Side-chain changes in a minibinder designed against guanylate kinase

The target is a eukaryotic guanylate kinase, the enzyme that phosphorylates GMP to GDP. Its site combines a glycine-rich loop and nearby basic residues with an acidic patch and exposed aromatic side chains.

Target sequence: MSRPIVLSGPSGTGKSTLLKKLFAEYPDTFGFSVSSTTRNARPGEVDGKDYNFVSVENFKKMIDEDKFIEWAQFSGNYYGTTVASVQQVIASGKTCILDIDMQGVKAVKNKKELNARFLFIAPPSVEDLKTRLVGRGTETDESIKKRLDAATAELEYAKTGAHDQTIVNDDLDKAYTELKNFIFEK

Starting binder, a helical chain of 68 residues: EEFADRSFEEVSDLYLDFRQHARRGISPAEEENYLRRFARFPPSLLRTFASQFGFPFFRDVIAAASAR

Structure prediction before any mutation:
């Protein structure tokens, strides 16, 4: 029985590159939850497959009943991931990976029925992350500061022992090996 | 088509920033700003990213960016 893997880490640490390699190597191992939304189904969309289509009234009731791991608003509609939708992935025999931020990690910890495992991807240092972002030449000073401030908060949270393992992504191949060892070890 | 790892990281970073703002409620002006920024990436890259990371919510964001 697979346990959900909660993956978090500051932006700019190469987390998506690691996941890209993982999903390419194991195309049938991982599954994704079906989100709930308040928008109307479009032609060709299937309830329970593309989205779980729910009313605004029911969505708000589900918020009040604490059924969501996380939820958001976009373009006048609500979107959210429920505990039940993660459990459906597990029931299908696939491993659910939740790529979420620090607030999402706290939310999943409060959902103890998920029995999730927590993995944090860290840069070698905040200074190294800054050097990487500046070196790209595509980030404004304001954007870099925002990402570094967020990264500092996430690193402070990680120091509290919130995660089962931290992987420092300095060498991609080494970090990827550690990722696989974590995911495929019980 | 292969995409540079840097381009995936840039999309991922933008998506994470967007998701945090959407959690707090996003203004129409902020939403338009994000949609324009997503639209700067190749549509095939965005679809590949969305399919690989299982974010049907992001699929809607990509559709909105493409329709502008």
């Amino acid at each position: 029985m697979s346990r959900p893997i909660v993956l978090s880490g500051p932006s700019g640490t190469g987390k998506s590159t690691l996941l890209k390699k993982l999903f390419a190597e194991y195309p049938d191992t991982f599954g994704f939850s079906v989100s709930s939304t308040t928008r109307n189904a479009r032609p060709g969309e299937v309830d329970g497959k593309d989205y779980n289509f729910v009313s605004v009234e029911n969505f708000k009731k589900m918020i009040d009943e604490d059924k969501f791991i996380e939820w958001a608003q976009f373009s006048g509609n609500y979107y959210g991931t429920t505990v039940a939708s993660v459990q459906q992935v597990i029931a299908s025999g696939k491993t659910c990976i939740l790529d979420i931020d620090m607030q999402g990690v706290k939310a999943v910890k409060n959902k103890k029925e998920l029995n999730a495992r927590f993995l944090f991807i860290a840069p070698p240092s905040v200074e190294d992350l800054k050097t990487r972002l500046v070196g790209r030449g595509t980030e404004t000073d304001e954007s870099i500061k925002k990402r570094l401030d967020a990264a500092t908060a996430e690193l402070e949270y990680a120091k509290t022992g919130a995660h089962d393992q931290t992987i420092v992504n300095d060498d991609l191949d080494k970090a990827y090996t550690e990722l696989k060892n974590f995911i495929f070890e019980k | 088509e292969e995409f540079a790892d840097r381009s995936f990281e840039e999309v991922s970073d933008l998506y994470l920033d967007f998701r945090q703002h959407a959690r707090r409620g996003i203004s129409p002006a902020e939403e338009e700003n994000y949609l324009r920024r997503f639209a700067r990436f190749p549509p095939s890259l965005l679809r590949t990213f969305a399919s690989q990371f299982g974010f049907p919510f992001f699929r809607d964001v990509i559709a909105a960016a493409s329709a502008r």

All structures and binding outcomes here are computed predictions, with no affinity measurements behind them. Each mutant is built on and compared with the template, the best design so far. Changes are always in the binder, and target residues are identified as such.

E9L+F18H alters E9, which hydrogen-bonds to target T17 and forms a salt bridge with target R136, and F18, which rests on target F74. The predicted effect on binding is strongly unfavorable. H18 still meets the ring, but L9 merely lies against the arginine, and binder D5 loses its salt bridge. Removing an acid from this basic region is a likely cause.

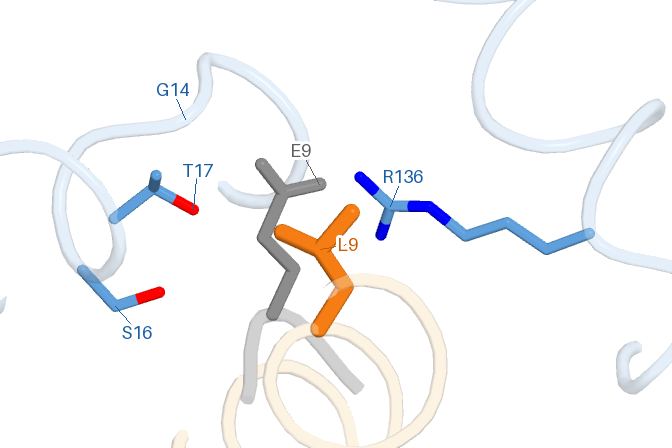
E9L near target G14, T17 and R136, with the old side chain gray, the new one orange and target residues blue. Only one of the repeated predictions is pictured each time, with dashes for its possible hydrogen bonds; the description keeps to bonds found in a majority of the models.

E9H+L35F replaces the same glutamate along with L35, which also contacts target F74. Much weaker binding is computed. H9 keeps the hydrogen bond but not the salt bridge, and F35 only grazes the target. The shared loss in both E9 mutants suggests that the charge matters, although neither isolates it.

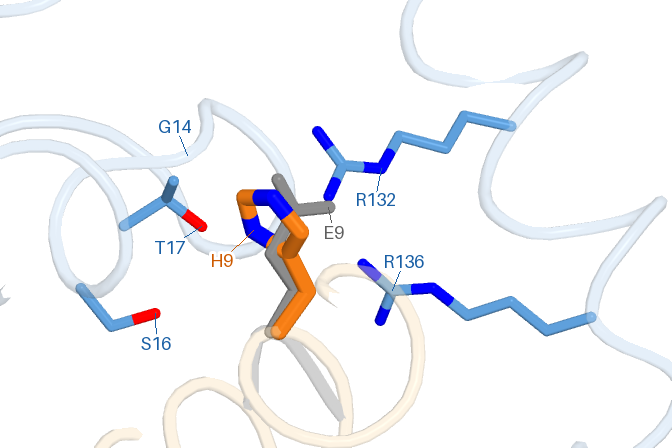
E9H near target G14, T17 and R136.

L35Q+F57L changes L35 and F57, the latter lying against target A72, F74 and Y79. Applied to the template, it is predicted to disfavor binding. Q35 makes little contact and L57 reaches only the tyrosine, so poorer nonpolar coverage of target F74 is a plausible explanation.

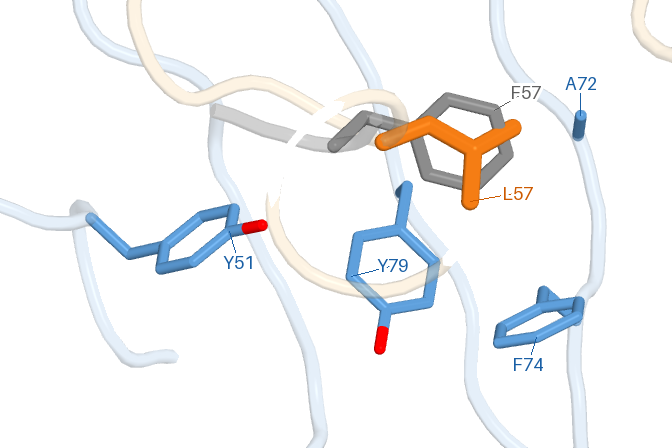
F57L near target A72, F74 and Y79.

R23Q+G54R removes the salt bridges from R23 to target E70 and D101 and replaces a glycine at the edge of the interface. Modelled target engagement is comparable to the template's. Q23 hydrogen-bonds to target E70 and R54 leans on target F32, which may offset the lost charge pairs.

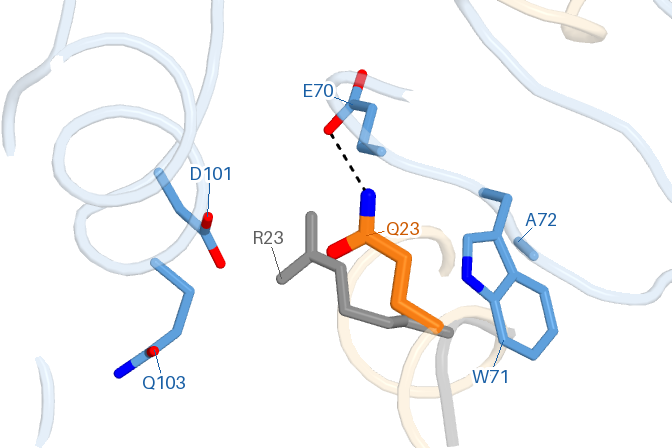
R23Q near target E70 and D101.

F53L+D60V alters F53, which contacts target S16, L19 and F23, and D60, which pairs with target R39 and R42 and hydrogen-bonds to target Y51 and Y79. The computed call is strongly unfavorable. L53 retains only target L19, while V60 touches aromatic rings but makes no polar bonds. Stripping the carboxylate from this network is probably costly.

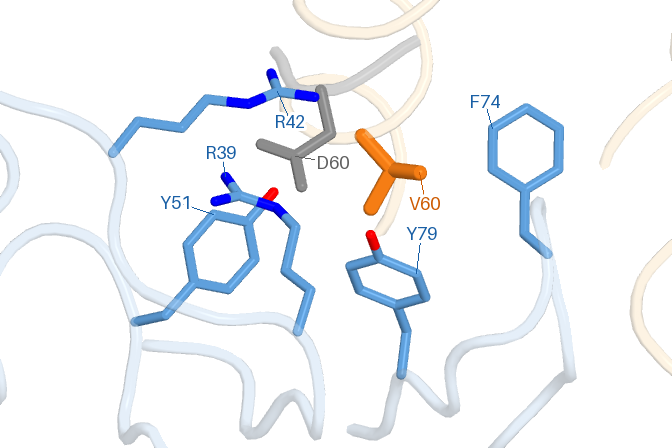
D60V near target R39, R42, Y51 and Y79.

R6E+F55D+F57M changes R6, which has no stable contact, F55, which lies on target D99, and F57 in the aromatic patch. Predicted binding is essentially unaltered. Neither new acid engages the target, while M57 keeps target A72 and Y79. A flexible methionine appears able to stand in for the ring.

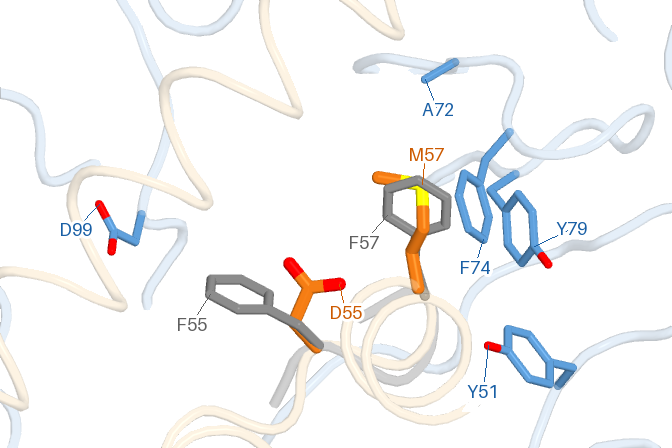
F57M and F55D near target A72, F74, Y79 and D99.

R19A+L35F replaces L35 and truncates R19, which pairs with target E70, hydrogen-bonds to the backbone of target D99 and touches target I100. In the model, this disfavors binding. F35 preserves contact with target F74 here, whereas A19 reaches nothing, making the missing arginine the likelier cause.

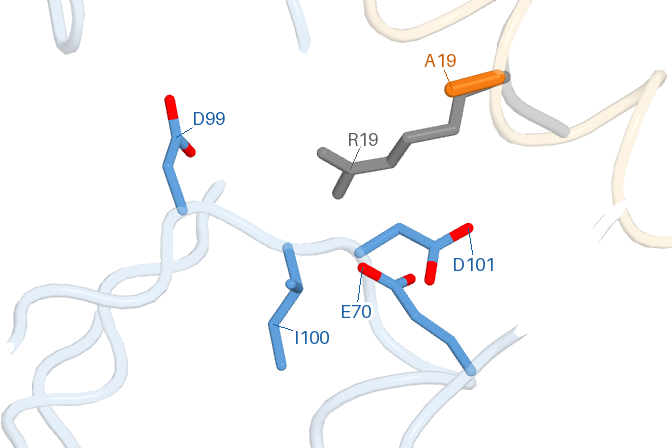
R19A near target E70, D99 and I100.

D13E+F49Y alters D13, which bonds to the backbone of target G12 and pairs with target R136 and R147, and F49, which grazes target S16. Expected engagement matches the template's. E13 keeps these interactions despite nearing target E139, and Y49 makes no lasting contact. Either acid seems to fit position 13.

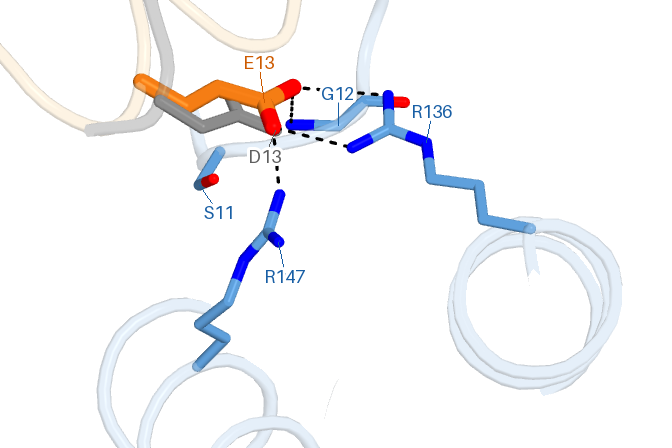
D13E near target S11, G12, R136 and R147.

E31L+Q52Y changes E31, which touches target F74 and hydrogen-bonds to the backbone of target S75, and Q52, which skims target K20, F23 and F32. The prediction is strongly unfavorable. L31 keeps the ring contact without the hydrogen bond, Y52 settles on target K20, and binder D60 loses its bond to target Y51. These polar losses may contribute, but hardly explain so large a drop.

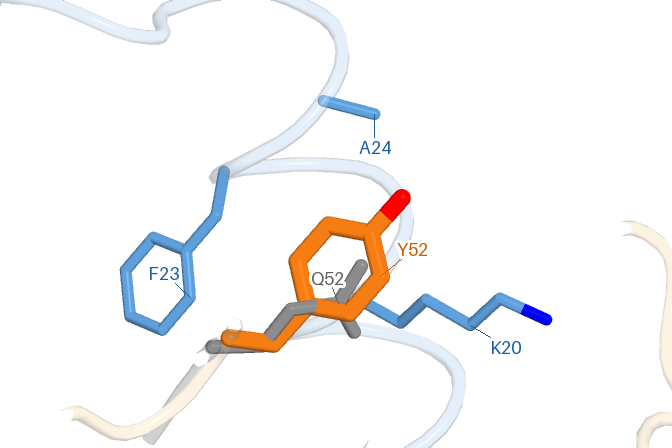
Q52Y near target K20 and F23.

F8Y+A22L+F49A replaces F8, which rests on target K20, A22, whose backbone bonds to that of target Q73, and the peripheral F49. Computed binding is about the same. Y8 loosens and A49 is out of contact, while L22 trades the backbone bond for contact with target F74. Gains and losses may cancel.

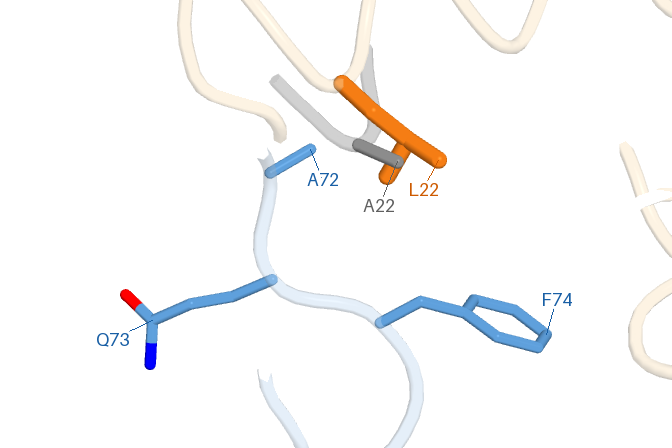
A22L near target Q73 and F74.

R19E+R23K changes both arginines facing the acidic patch around target E70 and D101. It is predicted to disfavor binding severely. The model cannot place the binder reliably, so no new contacts can be described. Since lysine conserves the charge at 23, repulsion of E19 is the more plausible cause.

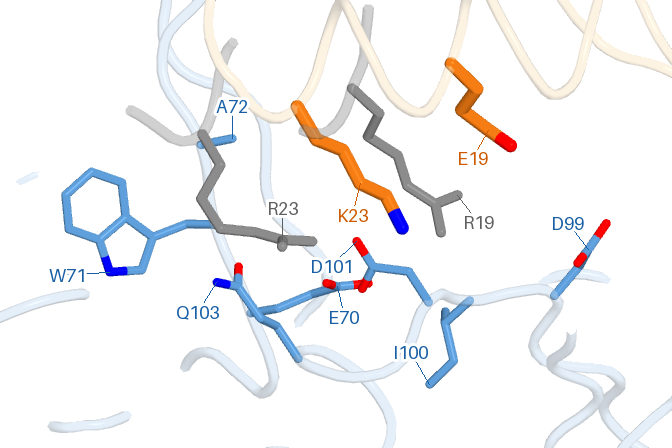
R23K and R19E near target E70, D99 and D101.

D13Q+A22Y alters the acid between target R136 and R147 and the alanine bonded to target Q73. Modelled engagement falls far below the template's. Q13 loses its salt bridges and its bond to target G12, while Y22 lies along target A72, Q73 and F74 without the backbone bond. Given the tolerance for E13, lost charge is a reasonable suspect, though tyrosine's bulk may contribute.

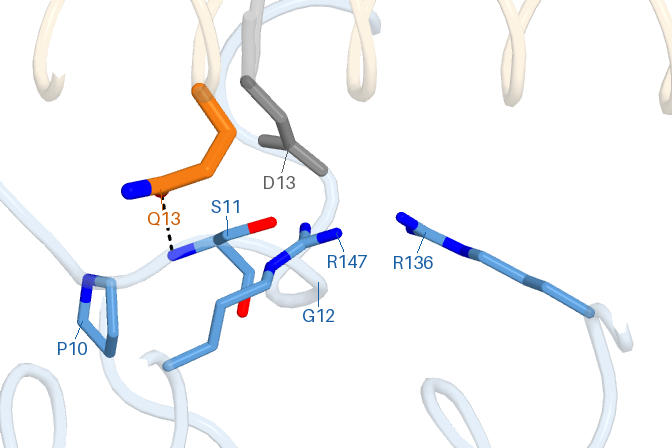
D13Q near target S11, G12, R136 and R147.

P56G+F57M replaces P56, which only brushes target S35 and Y51, and the neighboring F57 on the aromatic patch. The computed call is favorable, and this mutant becomes the template. The G56 backbone hydrogen-bonds to target S35 and Y51, and M57 covers target A72, F74 and Y79. Glycine supplies an amide hydrogen that proline lacks and allows a close approach, which may explain the gain.

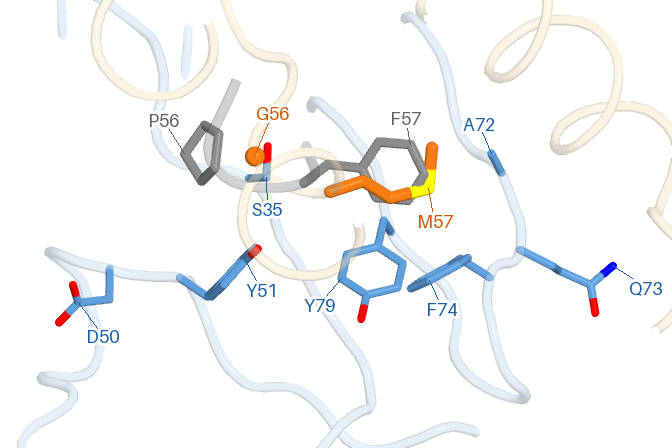
F57M and P56G near target S35, Y51, A72, F74 and Y79.

Q20M+E31N+R37V changes Q20, hydrogen-bonded to target D101, E31, bonded to the backbone of target S75, and R37, close to the like-charged target R147. Weaker binding is predicted. M20 loses its hydrogen bond, N31 still bonds to the serine, and V37 is out of contact. Any relief of repulsion seems insufficient to offset the other changes.

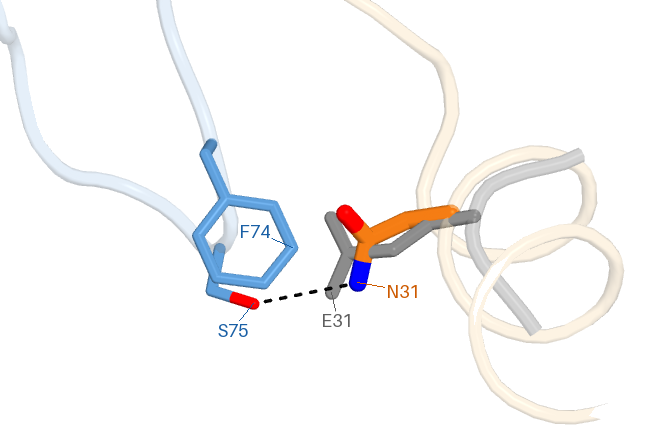
E31N near target F74 and S75.

L16N+F53I alters L16, in marginal contact around target S11 and K15, and F53, now lying on target L19, K20 and F23. It is predicted to favor binding and is carried forward. Both new residues make scant contact, but binder S12 gains a hydrogen bond to target S16 and binder F55 meets target E70. The benefit may be indirect, as contacts at the changed positions do not explain it.

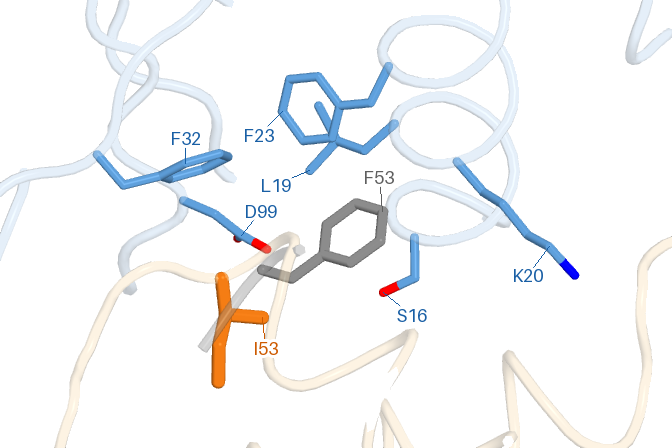
F53I near target L19, K20, F23 and D99.

I53F+V61A restores the ring in place of I53, which grazes target D99, and shortens V61, which touches target F74. Computed engagement is reduced. A61 keeps its contact and F53 returns to target S16, L19 and F23, but binder F55 leaves target E70, A72 and Y79. The two phenylalanines may favor competing loop positions.

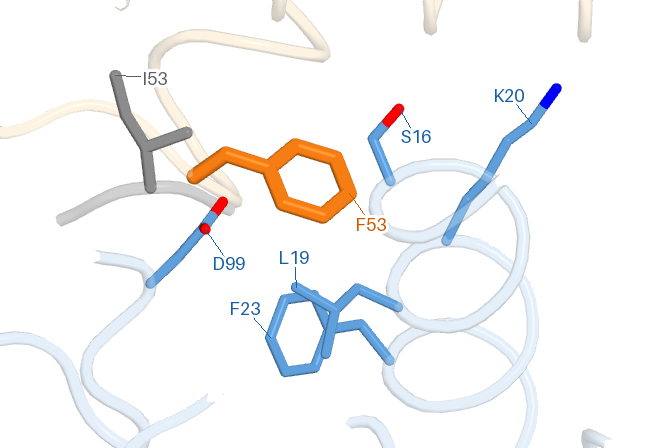
I53F near target S16, L19, F23 and D99.

D17E+R23K+A64Q changes D17, paired with target K146, R23, now only loosely near target E70 and D101, and A64, just short of target F74. The prediction is favorable, making this the template. E17 reaches target S143 and R147 despite nearing target E139, K23 pairs with target E70 and D101, and Q64 touches target F74 and bonds to target S75. All three add polar interactions and may share the credit.

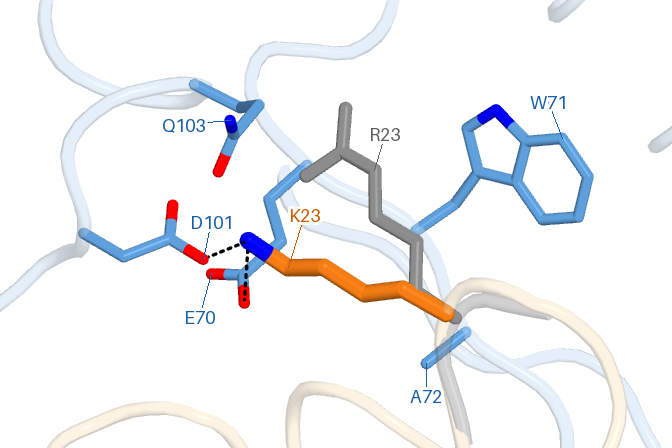
R23K near target E70 and D101.

I53F+A63E again replaces the lightly engaged I53, together with A63, which has no stable contact. Binding is computed to weaken. F53 regains its former contacts and E63 pairs with target R42, but binder E17 loses its bond to target S143. Both mutants restoring F53 fare worse, hinting that the ring no longer suits the interface, although neither tests it alone.

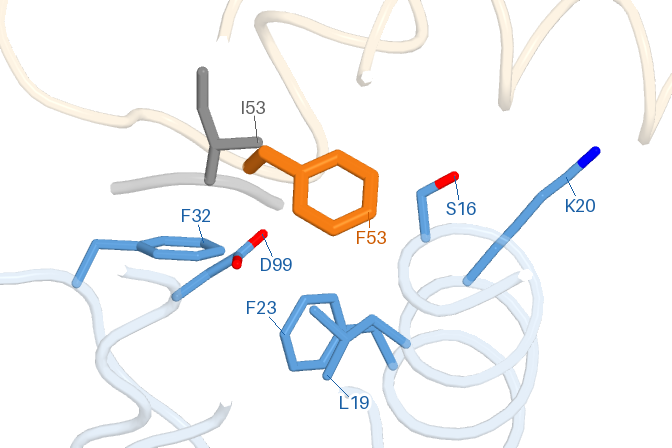
I53F near target S16, L19, F23 and D99.

The best design carries L16N+D17E+R23K+F53I+P56G+F57M+A64Q. Its predicted binding is far better than that of the starting design, and its interface is modelled with confidence.

Final binder: EEFADRSFEEVSDLYNEFRQHAKRGISPAEEENYLRRFARFPPSLLRTFASQIGFGMFRDVIAQASAR

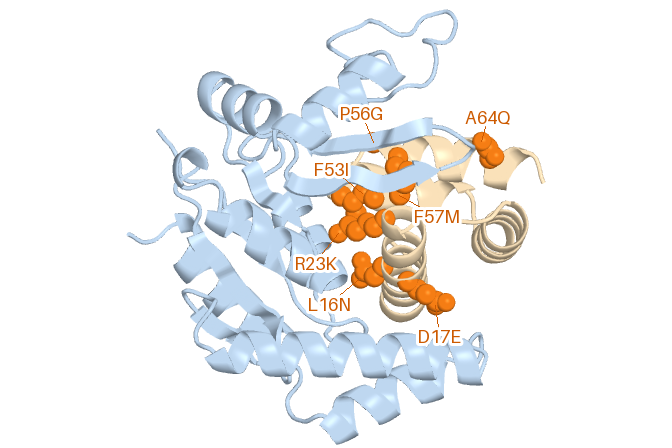
The final complex, with the target pale blue, the binder pale orange and side chains that differ from the start as orange spheres.

The predictions favor a binder that complements each charged region of the site. Acids suit binder positions 9 and 13, beside the target's glycine-rich loop and R136, and position 60, among target R39, R42, Y51 and Y79. Glutamate at 17 extends this pattern to target R147. The acidic patch around target E70 and D101 favors arginine at binder position 19, a hydrogen-bond donor at 20 and lysine at 23, where glutamine also seems tolerated.

Around target F74 and Y79, the favored design offers nonpolar F18, L35, M57 and V61, bordered by E31 and Q64, which bond to target S75. Its G56 presents backbone to target S35 and Y51. Because changes come in groups, these assignments remain inferences. The predictions argue against neutralizing positions 9, 13 or 60, removing or reversing the charge at 19, thinning the cover over target F74, and restoring phenylalanine at 53 merely to add contact.